# Tuning a minibinder against a plant aldolase

The binder covers a mixed surface on 4-hydroxy-4-methyl-2-oxoglutarate aldolase from land plants: the N-terminus, a helix bearing acidic residues, strands with arginine and aromatic side chains, and neighboring loops. The binder has 67 residues and meets this surface with two helices.

Target sequence: MSLLTCDVCDAHEEQLTSGDLQVLTPGTLQAFGQKRIFSGRVVTVKVFEDNVLVRSTLEEPGNGRILVVEGGGSLRTALVGGNVAKLAETNGWAGLVIFGCVRDVDEINECAVGVRALAPCPVKSKKNGVGEKNVVVTFLGATIRPGDFCWVDNDGILVSTSVAPSNL

Starting binder sequence: DEAELEALLNALIELEQALKEVVDEMAKKVGGNKEERKRLSKIASVAFDFLDEAIREVEERIEEEQQ

All structures and binding outcomes here are computed, not measured in the lab.

## Trial 1

Is L40->F a predicted improvement over the starting design?

Result: No, it's a large predicted step backward. L40, on binder helix 2, rests against target L3, and with phenylalanine the binder cannot be placed reliably. The ring may be too bulky for that space.

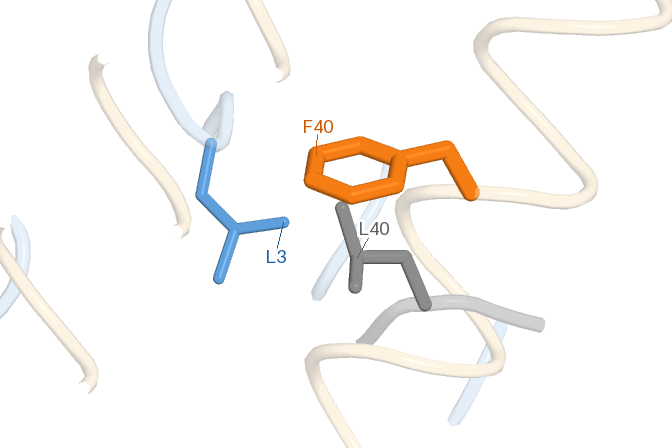
L40->F beside target L3, with the old side chain gray, the new one orange and target residues blue. The close-ups each come from a single predicted structure, whose polar contacts are dashed; the text counts only contacts that most of the models share.

## Trial 2

Does R37->N weaken predicted binding?

Result: Yes, severely. R37, on binder helix 2, forms a salt bridge with target D7 and hydrogen-bonds to the backbone of target M1 and S2. The variant has no dependable binding mode, probably because short, neutral asparagine cannot replace those links.

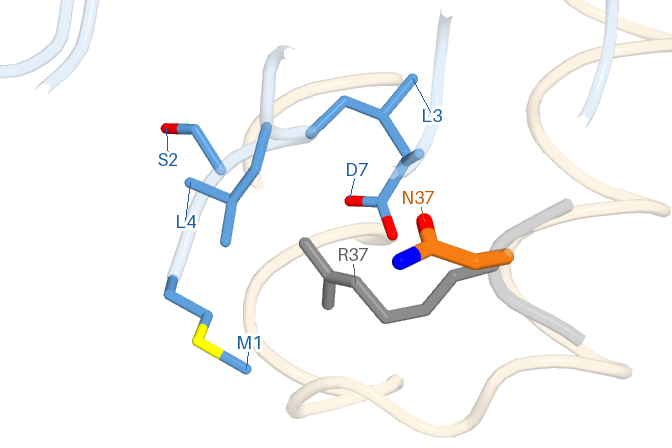
R37->N laid onto the earlier design's pose, near target M1, S2 and D7.

## Trial 3

Could S41->D cost the binder some of its predicted grip?

Result: Yes, the modelled grip loosens greatly. S41, on binder helix 2, hydrogen-bonds to target H12, while aspartate leaves the binder's placement uncertain. A negative charge may be unwelcome so close to the target's acidic helix.

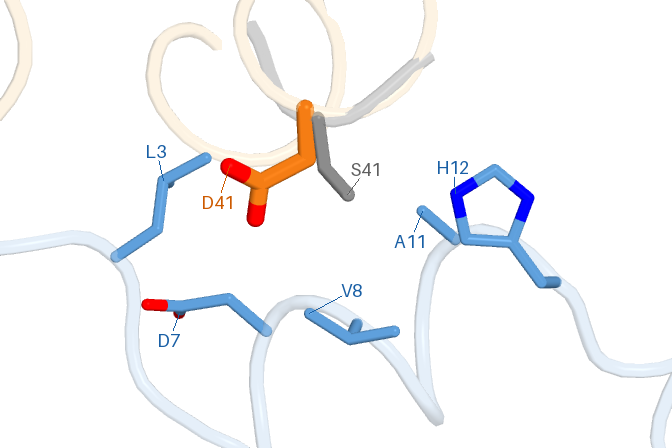
S41->D laid onto the earlier design's pose, near target L3, D7 and H12.

## Trial 4

Is V23->M with G31->A expected to be affinity-enhancing, affinity-reducing or neutral?

Result: Strongly affinity-reducing, as modelled. V23, on binder helix 1, sits against target L3, and G31, in the binder's loop, grazes target M1. No convincing complex emerges for the variant. Methionine might crowd target L3, or alanine might strain the loop, but neither change is tested alone.

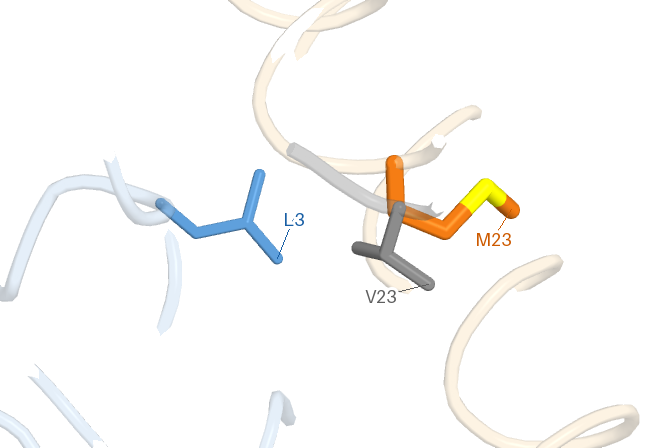
V23->M beside target L3.

## Trial 5

Is G32->E with R37->E predicted to strengthen or weaken binding?

Result: Predicted to weaken it sharply. G32, in the binder's loop, only brushes target M1, whereas binder R37 pairs with target D7. The variant's position on the target is unresolved. Repulsion between binder E37 and target D7 is plausible, though the loop change may also matter.

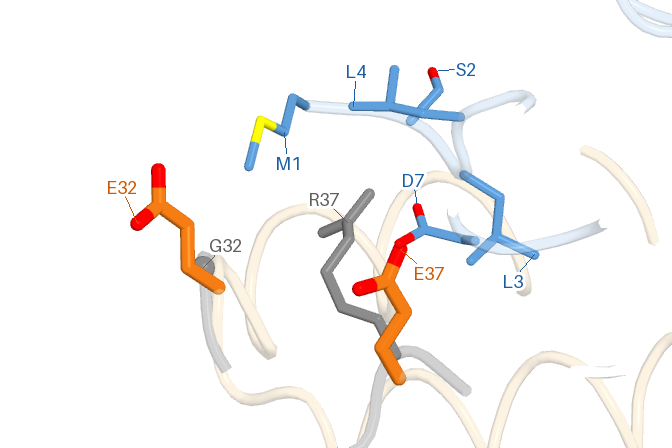
R37->E and G32->E laid onto the earlier design's pose, near target M1, S2 and D7.

## Trial 6

Does Q17->G improve on the predicted binding of the best design so far?

Result: No, it's about on par, and the starting design stays. Q17, on binder helix 1, makes only glancing contact with target N63 and G64, and glycine makes none consistently. The side chain seems to contribute little in this design.

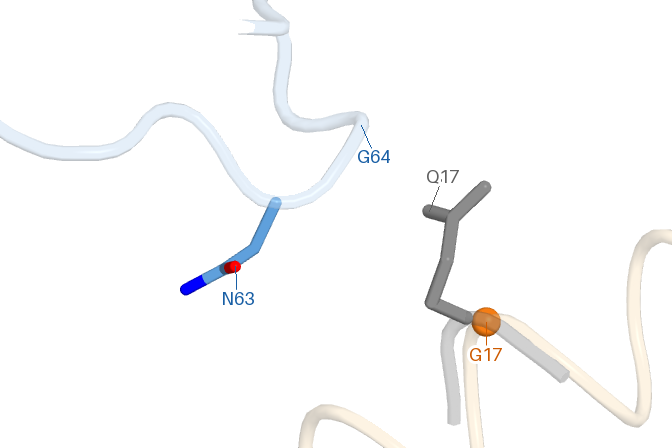
Q17->G beside target N63 and G64.

## Trial 7

Does L40->Y weaken modelled binding?

Result: Yes, by a wide margin. Binder L40 leans on target L3, but the tyrosine variant finds no well-defined position. Both aromatic replacements fare badly, suggesting that this site has little room for a ring.

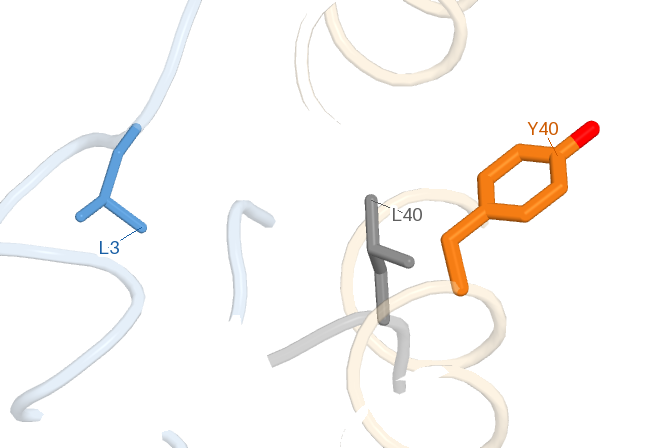
L40->Y beside target L3.

## Trial 8

Could K38->I with F48->Y loosen the binder's predicted grip?

Result: No, the predicted grip tightens, and both changes to binder helix 2 are carried forward. I38 lies against target D10 and A11, as lysine does. Y48 keeps phenylalanine's contact with target F149 and its backbone hydrogen bond to target R41.

Elsewhere, binder K34 gains a salt bridge with target D10, while binder R37 and D52 lose packing against target M1 and R41, respectively. The new bridge may help, but neither change can be credited alone.

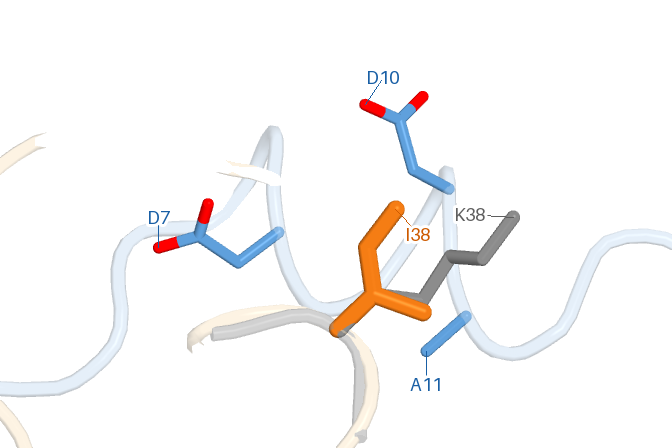
K38->I beside target D7, D10 and A11.

## Trial 9

Would K20->R be classed as affinity-enhancing, affinity-reducing or neutral in prediction?

Result: Predicted to be strongly affinity-reducing. K20, on binder helix 1, hydrogen-bonds to the backbone of target S39 and G64. Arginine keeps the charge yet yields no trustworthy arrangement, so its broad, flat tip may not fit where lysine's compact amino group does.

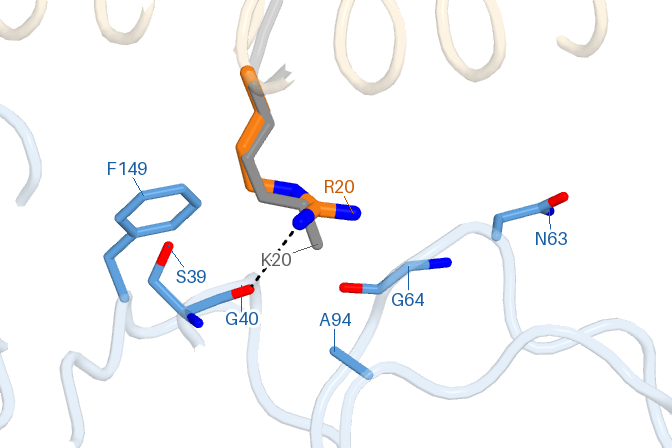
K20->R near target S39, G64 and F149.

## Trial 10

Is E16->W predicted to strengthen or weaken binding?

Result: Predicted to weaken it. E16, on binder helix 1, forms a salt bridge with target R41, which tryptophan trades for packing against target G40, R41 and F149. Binder E59 picks up a bridge to that arginine, but binder K20, D24 and Y48 each lose a hydrogen bond. The added packing apparently cannot repay the disturbed polar contacts.

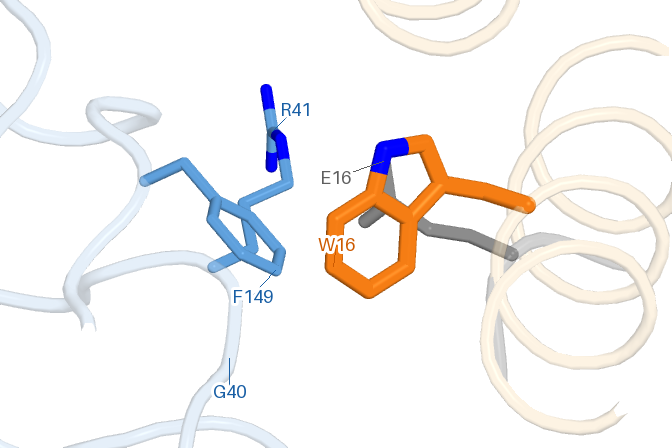
E16->W beside target G40, R41 and F149.

## Trial 11

Is K28->R with K42->E a predicted improvement over the best design so far?

Result: No, it's a major predicted setback. K28, on binder helix 1, touches target M1, and K42, on helix 2, touches target A11. The variant cannot be positioned with confidence. Glutamate may be repelled by the target's acidic helix, but the two effects cannot be separated.

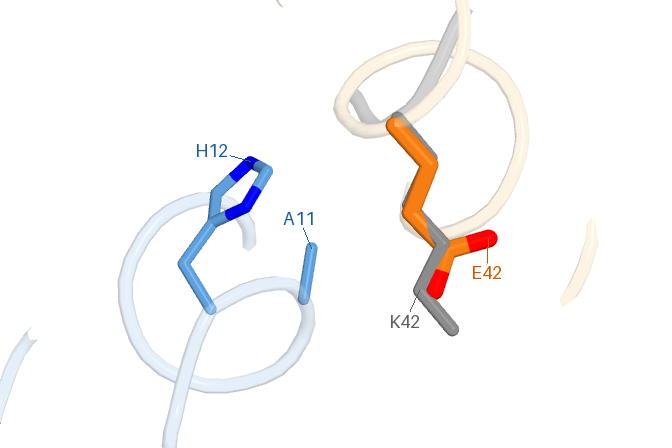
K42->E beside target A11 and H12.

## Trial 12

Does I13->F with K28->E weaken predicted binding?

Result: No, the pair is predicted to strengthen it, and both changes are kept. On binder helix 1, F13 retains isoleucine's contact with target N63 and also reaches target R65. E28 touches target M1 more lightly than lysine does, and binder D24 loses its hydrogen bond to target S2. The ring's wider coverage could explain the gain, though it is not tested alone.

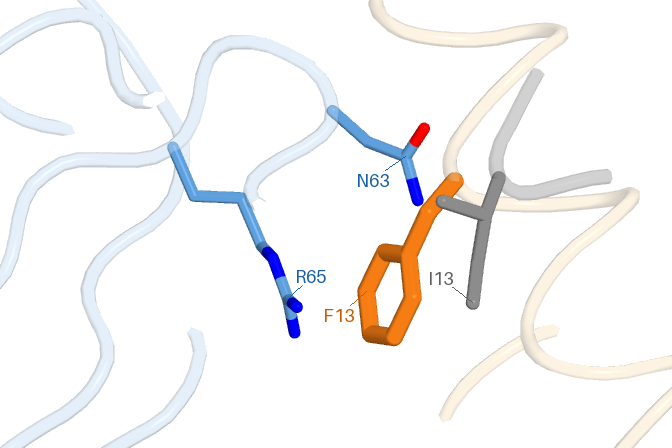
I13->F beside target N63 and R65.

## Trial 13

Could S41->A cost the binder some of its modelled grip?

Result: No, the modelled grip tightens, and alanine stays. Binder A41 still meets target L3 but gives up the hydrogen bond to target H12, which binder S45 now supplies. Binder K20 also gains contact with target F149. Given the aspartate result, binder position 41 seems to prefer a small, uncharged side chain.

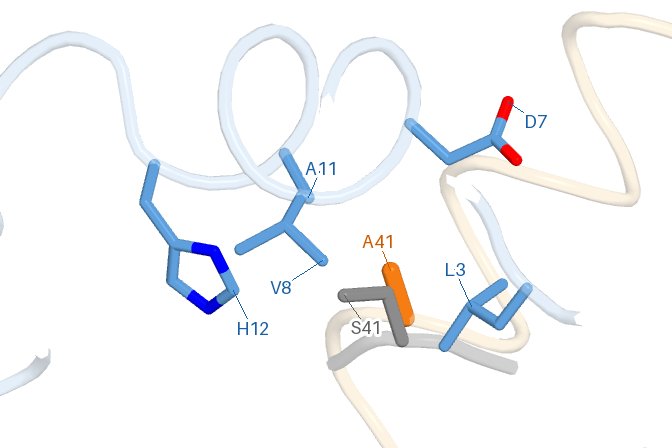
S41->A near target L3, V8 and H12.

## Trial 14

Is Y48->E with D49->M expected to be affinity-enhancing, affinity-reducing or neutral?

Result: Expected to be affinity-reducing. On binder helix 2, E48 still touches target F149 and swaps the backbone hydrogen bond to target R41 for a salt bridge. M49 skims target A164 instead of V163, and binder K20 loses contact with target F149. Losing the ring may outweigh the new bridge, although methionine could share the blame.

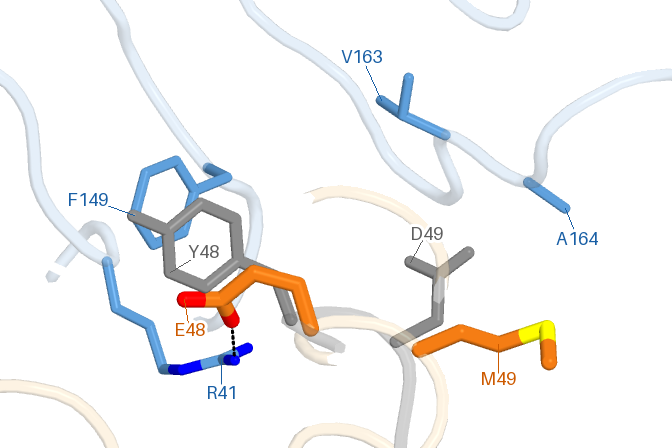
Y48->E and D49->M near target R41, F149, V163 and A164.

## Trial 15

Is D49->F predicted to strengthen or weaken binding?

Result: Predicted to weaken it. Binder D49 scarcely reaches target V163, while phenylalanine lies across V163, A164 and P165 in the target's tail. Binder K20 again loses contact with target F149. These contacts do not clearly explain the decline, but added packing evidently need not help.

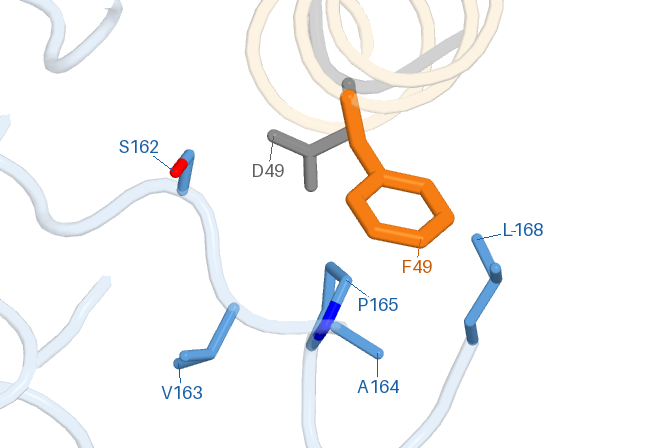
D49->F near target V163, A164 and P165.

## Trial 16

Is R56->D a predicted improvement over the best design so far?

Result: No, it's a predicted step backward. R56, on binder helix 2, just brushes target S162, and aspartate has no lasting target contact. So faint a contact explains little, and the charge reversal may matter more.

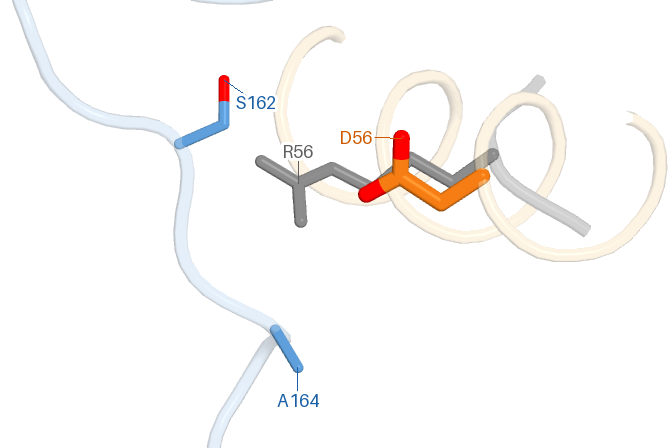
R56->D near target S162 and A164.

## Trial 17

Does S45->V with E53->L weaken computed binding?

Result: No, computed binding strengthens, and both changes to binder helix 2 are retained. V45 replaces serine's hydrogen bond to target H12 with packing against target H12 and W151. L53 meets target L168, whereas glutamate only grazes target P165.

Binder Q17 and Y48 gain contacts with target N63 and W151, respectively, while binder A27 parts from target L3. Better nonpolar contact probably helps, with each change's share unknown.

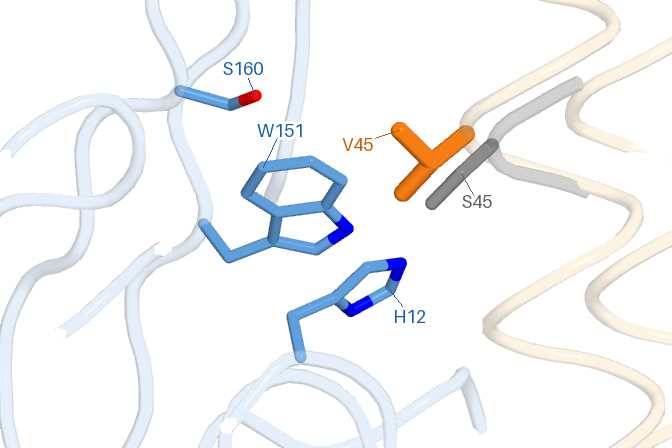
S45->V beside target H12, W151 and S160.

## Trial 18

Could D52->G loosen the binder's predicted grip?

Result: No, the predicted grip tightens, and glycine is kept. D52, on binder helix 2, forms a salt bridge with target R41 and a hydrogen bond with target S162, while glycine hardly reaches either.

Binder D24, I38 and L53 gain contacts with target M1, D7 and S162, respectively, although binder K20 loses target F149 and binder R37 loses its hydrogen bond to target S2. Removing the side chain may let the helices settle more favorably.

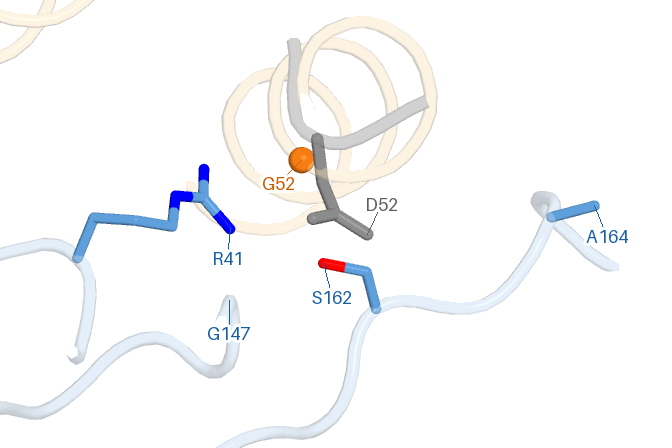
D52->G near target R41 and S162.

## Trial 19

Is E16->Q with K34->R predicted to be affinity-enhancing, affinity-reducing or neutral?

Result: Strongly affinity-reducing in the prediction. Binder Q16 still touches target R41 but cannot form the salt bridge. On binder helix 2, K34 bridges to target D7 and D10, whereas arginine keeps only D10.

Binder A41 gains contacts along the target's acidic helix, but binder F13 and Q17 lose theirs with the target loop carrying N63. The lost charge pairs are a likely cause, though neither change is isolated.

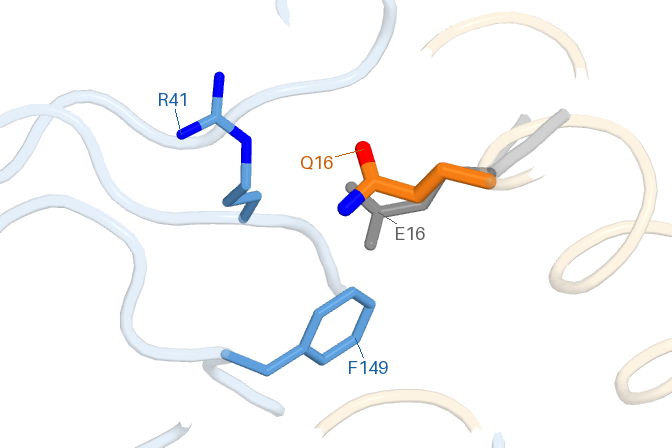
E16->Q beside target R41 and F149.

## What this target wants from a binder

The best design comes from trial 18 and is predicted to bind far better than the starting design. It carries I13->F, K28->E, K38->I, S41->A, S45->V, F48->Y, D52->G and E53->L.

Final binder sequence: DEAELEALLNALFELEQALKEVVDEMAEKVGGNKEERIRLAKIAVVAYDFLGLAIREVEERIEEEQQ

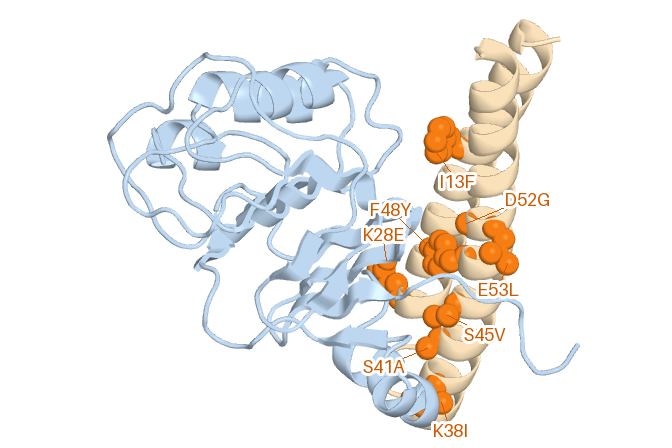
The final complex, with the target pale blue, the binder pale orange and side chains that differ from the start as orange spheres.

The predictions favor well-placed charges on the binder: glutamate at 16 for target R41, lysine at 20 for the backbone of target S39 and G64, lysine at 34 for target D7 and D10, and arginine at 37 for target D7.

Around target L3, they favor modest nonpolar side chains, namely binder V23, L40 and A41, and farther along helix 2 they prefer glycine to aspartate at 52. Binder rings at 13 and 48 appear to suit target N63 and R65, and F149 and W151, respectively. Aliphatic binder residues add packing: I38 on the target's acidic helix, V45 on its H12 and W151, and L53 on its tail. Support for those rings and for I38, V45 and L53 comes only from paired changes.

The predictions disfavor rings at binder positions 16, 40 and 49, aspartate at 41 or 56, and the replacements tried for K20 and R37, even when the charge is preserved.